Fitting a minibinder to a Paracoccus phage head closure protein

The chosen site on the Paracoccus phage head closure protein mixes exposed phenylalanine rings with acidic and basic side chains and stretches of accessible backbone. A binder has to cover the greasy parts while finding partners for any polar groups it takes away from water.

The target sequence is: MIRSGDLSKLVVFLAPFKETDANGKRIQRYEQRFSDWAHVRPLRGGEAVMQSRLASKGPAIVTIIFSAEGFQITSEWRVDIDGRVYDLKEDPREAQGGAVLEMLVERVG

The starting design, a 67-residue minibinder, is: SNFTLRPVAVVRRPADDGESIVYAKFRVDEPDDPLPSYVTFQAPGTTTEDELRAIARRKAEELLAQQ

Every structure and outcome here comes from computation, and no affinity is measured. Each trial makes a mutation in the binder and compares the variant with the parent sequence, meaning the best design so far.

The first trial is A24G, in the binder's second strand, where Ala24 only grazes the target's Phe71. Set against the parent sequence, the variant is predicted to bind about equally well, and it is not kept. Glycine is just as marginal a neighbour of Phe71, and the binder's Pro36 slips off the target's Glu76. The alanine methyl group apparently contributes little.

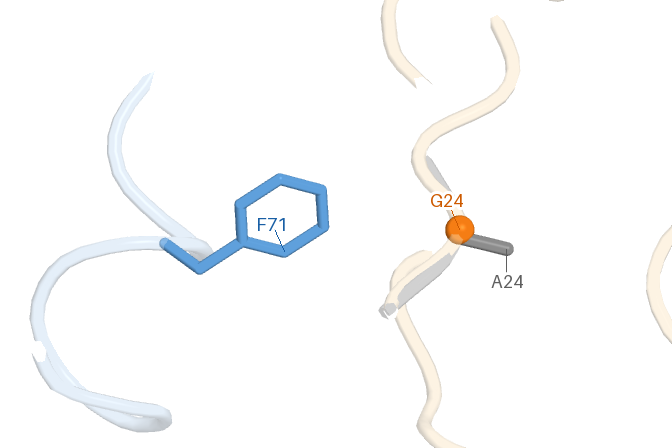
A24G beside the target's Phe71, with the old side chain gray, the new one orange and target residues blue, as in all the close-ups. Here and below, any dashes link polar atoms that lie close in one sampled model; the text goes by what most predictions agree on, which may be fewer bonds.

Next is L35Y, in a binder loop. Leu35 rests against the target's Lys18 and hydrogen-bonds to it through its own backbone. In terms of predicted binding, L35Y is an improvement, and it enters the parent sequence. Tyr35 keeps the backbone bond and lies against the target's Ile27 and Gln28, while the binder's Tyr38 switches its hydrogen bond from Glu76 to Ser75. The longer, flatter side chain probably covers strand surface that leucine cannot reach.

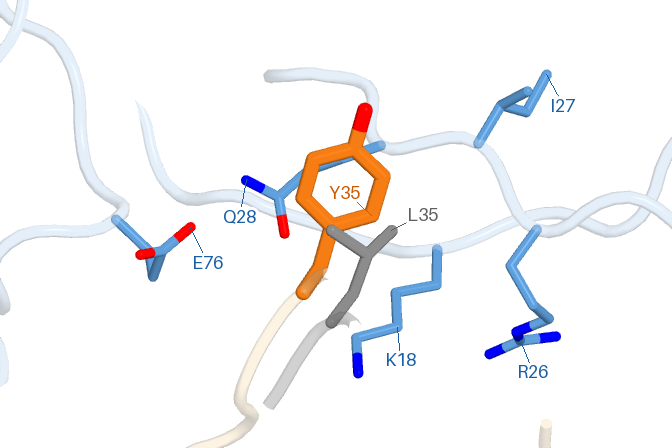
L35Y with the target's Lys18, Arg26, Ile27, Gln28 and Glu76.

V11Y changes the binder's first strand, where Val11 touches the target's Phe66, Phe71 and Glu94. The mutation is expected to raise affinity, so the parent sequence now carries L35Y+V11Y. Tyr11 keeps all those neighbours and adds a hydrogen bond to the backbone of Glu94. Tyrosine seems to suit this mixed surface by offering a ring to the phenylalanines and a hydroxyl to the backbone.

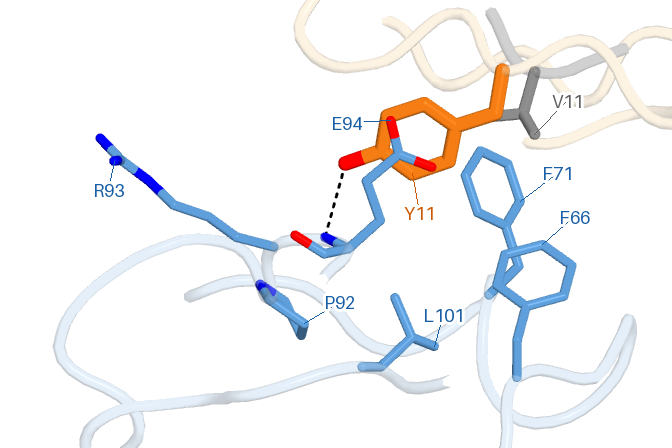
V11Y among the target's Phe66, Phe71, Pro92, Arg93, Glu94 and Leu101.

D33K reverses a charge in the binder's loop, where Asp33 lies against the target's Lys18 and forms salt bridges with it and with Arg26. For this variant, predicted affinity falls sharply. Lys33 finds no lasting partner, the binder's Tyr35 lets go of Lys18 and Ile27, and Tyr11 loses its bond to Glu94. A positive charge facing basic residues likely pushes the loop away.

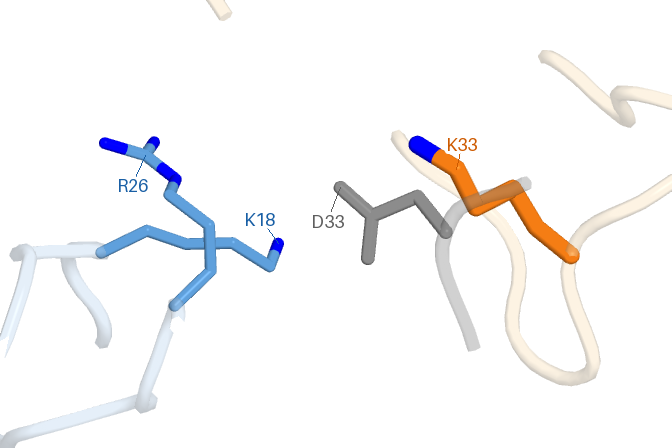
D33K with the target's Lys18 and Arg26.

Y11Q replaces the binder tyrosine that touches the target's Phe66, Phe71 and Glu94 and bonds to the Glu94 backbone. Compared with the parent sequence, the variant binds more weakly in the prediction. Gln11 touches Phe71 and hydrogen-bonds to Glu94, but gives up Phe66 and the backbone bond, and the binder's Arg13 no longer rests on Gly98. A flexible amide appears to cover this patch less well than tyrosine does.

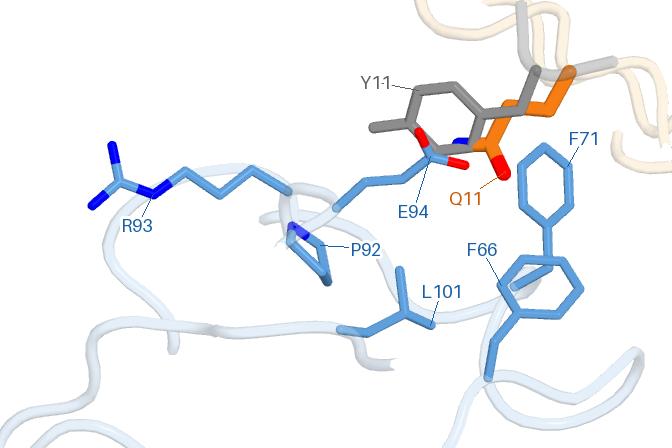
Y11Q among the target's Phe66, Phe71, Pro92, Arg93, Glu94 and Leu101.

R13M moves further along the first strand. The binder's Arg13 lies against the target's Phe66 and Gly98, forms a salt bridge with Glu94 and hydrogen-bonds to the Gly98 backbone. For modelled binding, R13M is a large step backward. Met13 retains only Phe66, and the binder's Tyr11 loses its backbone bond to Glu94. Methionine can imitate arginine's hydrocarbon stem, but the charged, hydrogen-bonding tip is probably what secures this position.

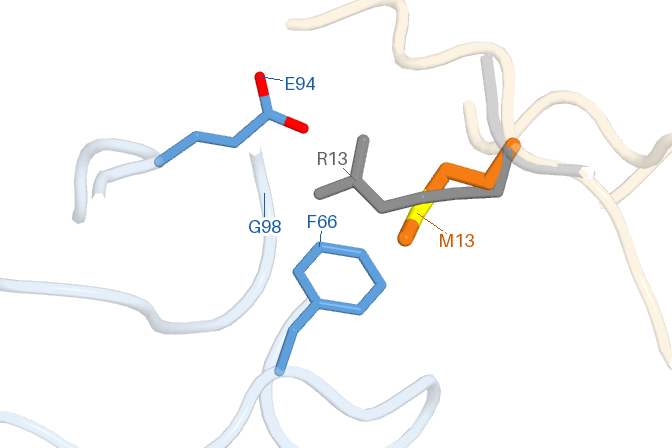
R13M with the target's Phe66, Glu94 and Gly98.

Y11H puts a smaller ring in place of the binder's Tyr11, which spans the target's Phe66 and Phe71 and bonds to the Glu94 backbone. The mutation is expected to lower affinity. His11 touches Phe66 and Glu94 and hydrogen-bonds to the latter, but Phe71 and the backbone bond are lost, as is the contact between the binder's Arg13 and Gly98. Aromatic character alone seems insufficient without tyrosine's reach.

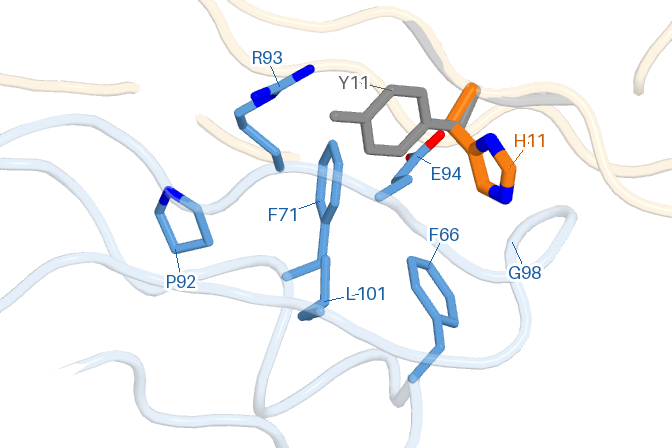
Y11H among the target's Phe66, Phe71, Pro92, Arg93, Glu94, Gly98 and Leu101.

Q67E alters the binder's C-terminal residue, which in the current parent sequence only brushes the target's Lys18 and Arg26. For this variant, predicted affinity stays about level, and the mutation is not carried forward. Glu67 does form a salt bridge with Arg26. At a chain end that is probably mobile and surrounded by water, such a pair may gain little more than it costs.

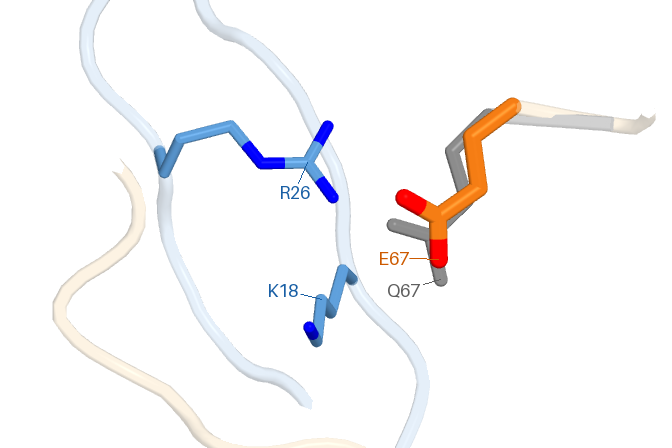
Q67E with the target's Lys18 and Arg26.

Y11R brings a positive charge to the position where the binder's tyrosine meets the target's Phe66, Phe71 and Glu94. Against the parent sequence, the variant is predicted to bind less tightly. Arg11 forms a salt bridge with Glu94 but leaves both phenylalanines, and the binder's Arg13 loses its own bridge to Glu94. The arginines likely compete for the same acid, so the variant merely relocates a salt bridge while giving up aromatic contact.

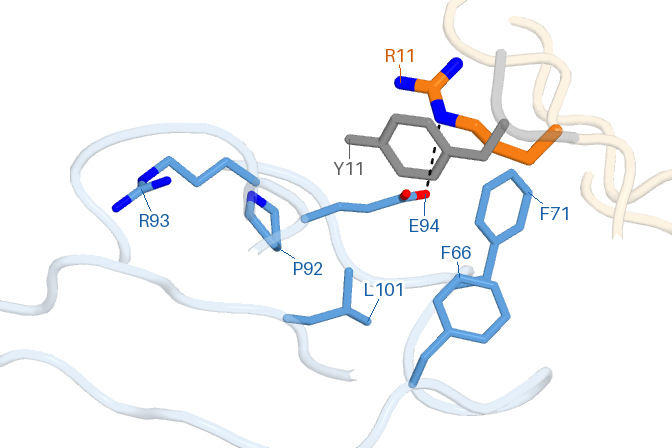
Y11R among the target's Phe66, Phe71, Pro92, Arg93, Glu94 and Leu101.

R13S shortens the binder residue that touches the target's Phe66, pairs with Glu94 and bonds to the Gly98 backbone. In predicted binding, this is a step down from the parent sequence. Ser13 makes no persistent contact. The binder's Tyr11 picks up Gly98 but loses Phe71 and its backbone bond, and Thr40 also leaves Phe71. Serine is presumably too short to stand in for arginine, which may also help hold Tyr11 in place.

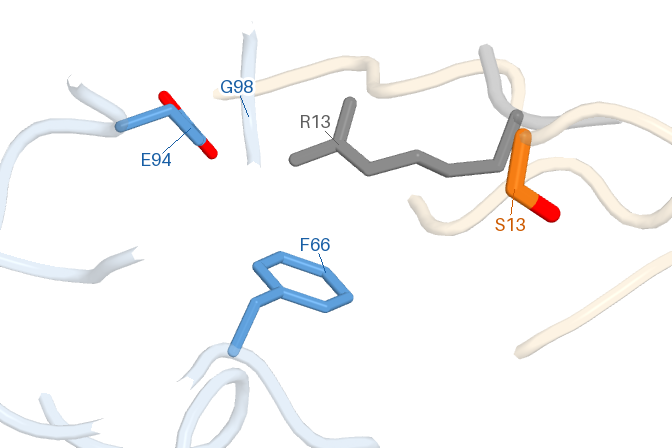
R13S with the target's Phe66, Glu94 and Gly98.

D33L swaps the binder aspartate paired with the target's Lys18 and Arg26 for a hydrocarbon of similar shape. The mutation is expected to lower affinity greatly. Leu33 does not settle against the target, and the binder's Tyr35 again loses Lys18 and Ile27. Since leucine is neutral, repulsion is unlikely to be the whole story of D33K, and the loop seems to depend on the acid itself.

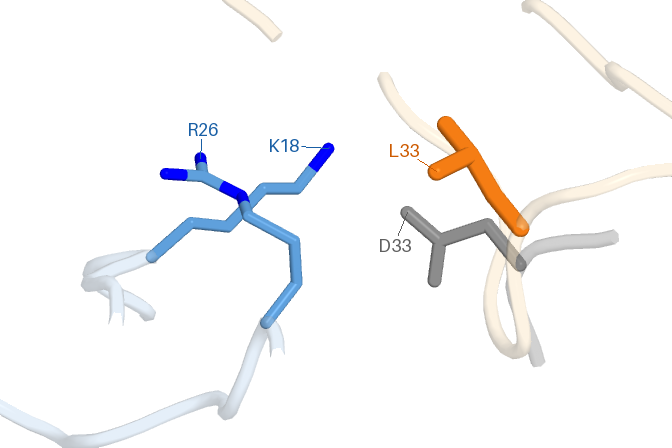
D33L with the target's Lys18 and Arg26.

R13I places a branched hydrocarbon where the binder's arginine engages the target's Phe66, Glu94 and Gly98. Computed affinity for this variant falls steeply. Ile13 touches only Phe66, and the binder's Tyr11 and Thr40 change much as they do with serine. Isoleucine generally suits strands, but it cannot supply arginine's polar bonds. The contacts do not explain why both hydrophobic replacements fare worse than serine.

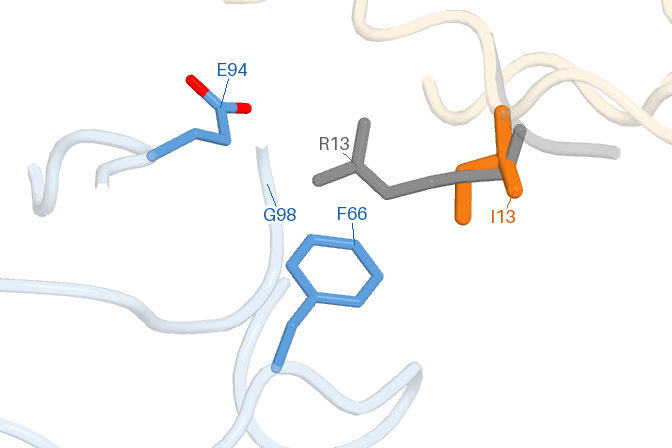
R13I with the target's Phe66, Glu94 and Gly98.

Y35R changes the binder's loop tyrosine, which lies on the target's Ile27 and Gln28 and bonds through its backbone to Lys18. Next to the parent sequence, the variant is modelled as the weaker binder. Arg35 keeps these contacts and even adds a hydrogen bond to the Arg26 backbone. However, the binder's Asp33 loses its salt bridge with Arg26, and Tyr11 its bond to Glu94. Extra positive charge beside a basic patch may disturb pairings worth more than the new bond.

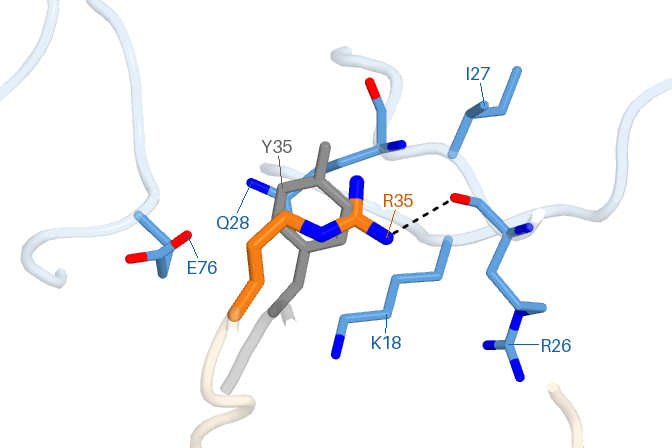
Y35R with the target's Lys18, Arg26, Ile27, Gln28 and Glu76.

Y38E is in the binder's third strand, where Tyr38 rests on the target's Thr74 and Glu76 and hydrogen-bonds to Ser75. For predicted binding, the mutation is a major setback. Glu38 touches and hydrogen-bonds to Thr74, but loses Ser75 and Glu76 and sits near the target's negatively charged Asp91. Charge repulsion and the missing ring probably both contribute.

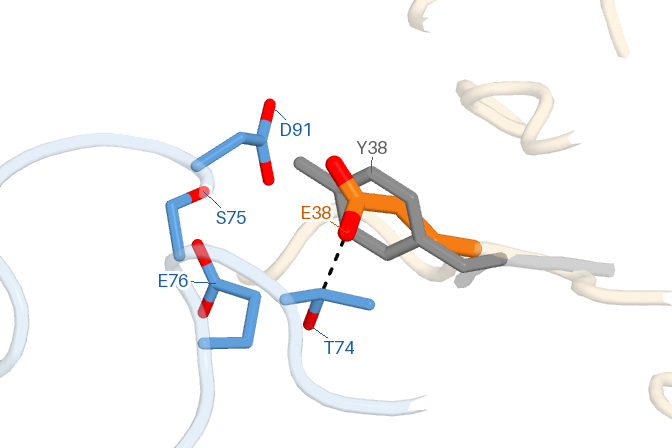
Y38E with the target's Thr74, Ser75, Glu76 and Asp91.

A24Y enlarges the binder alanine that sits at the fringe of the target's Phe71. The mutation is expected to weaken binding severely. Tyr24 gets no real purchase on Phe71, while the binder's Tyr11 and Arg13 lose their polar bonds to Glu94 and Gly98, despite a few new contacts elsewhere. Strand side chains alternate sides, and binder residues 23 and 25 face the target, so residue 24 likely points into the binder. There glycine could be tolerated while a large ring distorts the sheet.

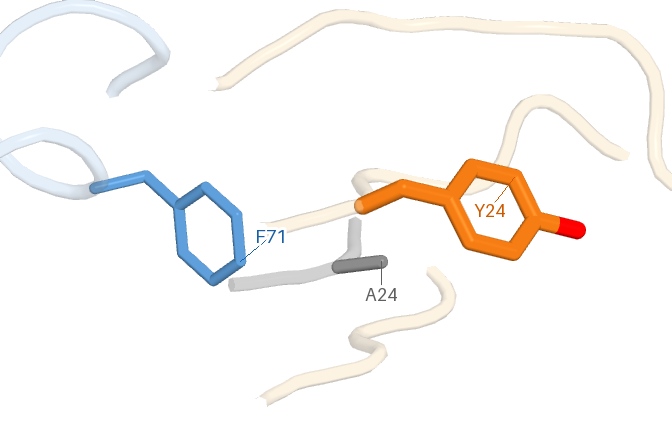
A24Y beside the target's Phe71.

K25W replaces a second-strand binder lysine that lies against the target's Phe71 and Thr74 and hydrogen-bonds to the backbone of Phe71 and Ile73. For this variant, predicted affinity drops heavily. No reliable bound arrangement emerges, so the contacts of Trp25 cannot be described. A plausible reading is that a bulky indole cannot fit where lysine's slender chain delivers an ammonium group to backbone carbonyls.

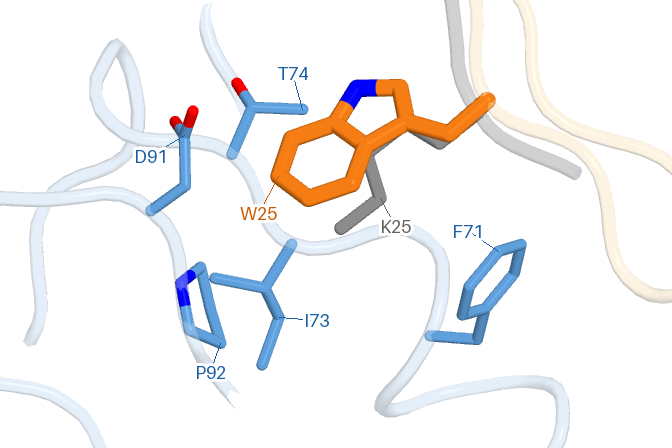
K25W with the target's Phe71, Ile73, Thr74, Asp91 and Pro92.

D33Y puts an aromatic residue where the binder's aspartate forms salt bridges with the target's Lys18 and Arg26. Relative to the parent sequence, the variant is predicted to bind much more weakly. Tyr33 touches both basic residues and hydrogen-bonds to Arg26, but it cannot form salt bridges. Together with lysine and leucine, this result suggests that negative charge matters more here than contact alone.

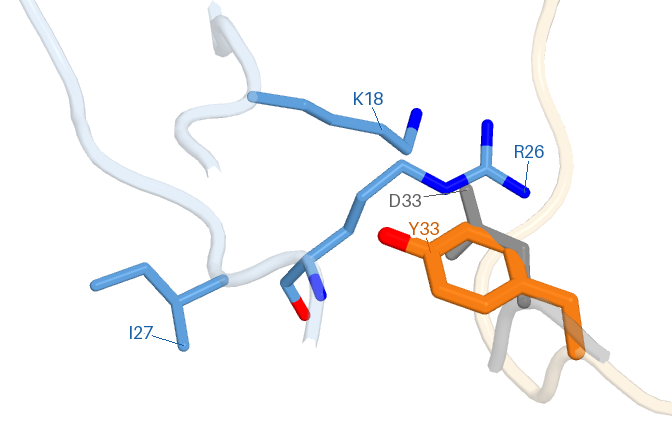
D33Y with the target's Lys18, Arg26 and Ile27.

Y35E introduces an acid in place of the binder tyrosine that covers the target's Ile27 and Gln28 and bonds through its backbone to Lys18. In terms of computed binding, it is a large loss. Glu35 keeps none of those contacts and lies near the target's Glu76, while the binder's Ser37 loses its hydrogen bond to Lys18 and Asp33 no longer rests against that lysine. Repulsion from Glu76 may dislodge the loop. With arginine also unfavorable, this position appears to prefer a large neutral side chain.

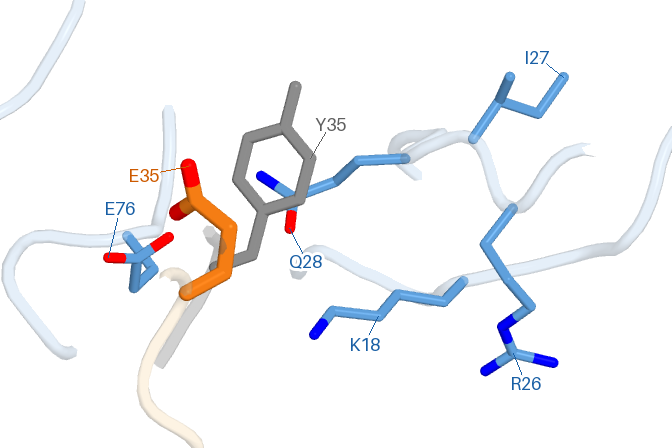
Y35E with the target's Lys18, Arg26, Ile27, Gln28 and Glu76.

K25R keeps the positive charge of the binder's Lys25, which touches the target's Phe71 and Thr74 and bonds to the backbone of Phe71 and Ile73. The mutation is expected to reduce affinity substantially. Arg25 preserves those contacts and adds a salt bridge with the target's Asp91, while the binder's Tyr11 loses its backbone bond to Glu94. These changes do not readily account for so large a drop, though, as with tryptophan, a bulkier group may fit poorly.

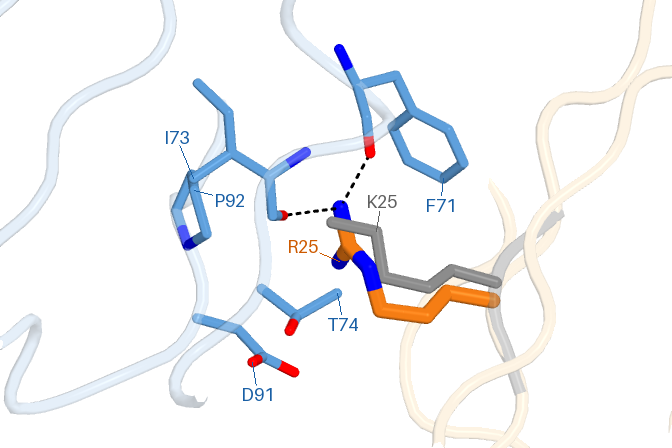
K25R with the target's Phe71, Ile73, Thr74, Asp91 and Pro92.

The best design overall is therefore L35Y+V11Y, which is predicted to bind far better than the starting design, with a confidently modelled interface.

Its sequence is: SNFTLRPVAVYRRPADDGESIVYAKFRVDEPDDPYPSYVTFQAPGTTTEDELRAIARRKAEELLAQQ

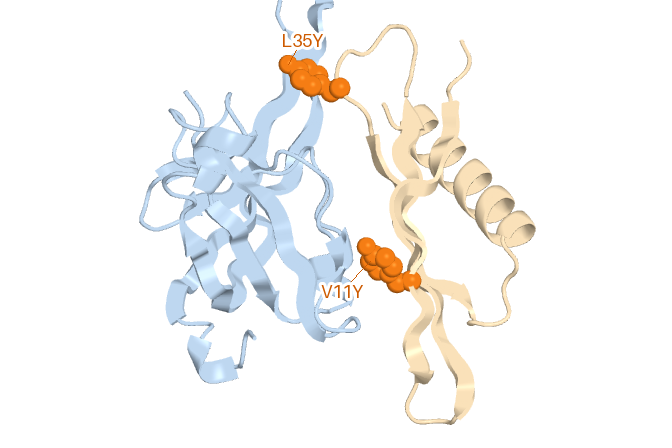
The whole final complex, with the target pale blue, the binder pale orange and the side chains that differ from the start as orange spheres.

The predictions favor a binder that covers the target's Phe66 and Phe71 while satisfying the polar groups around them. Tyrosine at binder position 11 does both, and arginine at 13 pairs with Glu94 and bonds to the Gly98 backbone. Position 25 favors lysine, reaching the backbone of Phe71 and Ile73. The binder's Ala9, Tyr23 and Thr40 also touch Phe71, although no trial tests them.

Elsewhere on the site, the predictions favor aspartate at binder position 33 for the target's Lys18 and Arg26, tyrosine at 35 over Ile27 and Gln28, and tyrosine at 38 along Thr74, Ser75 and Glu76. They argue against removing the charge at 13 or 33, adding bulk at 24 or 25, and placing acids at 35 or 38, near the target's Glu76 and Asp91. A new salt bridge is not enough in itself, since those formed from positions 11, 25 and 67 bring no predicted gain. The favored mutations add neutral aromatic surface while leaving the existing charge pairs intact.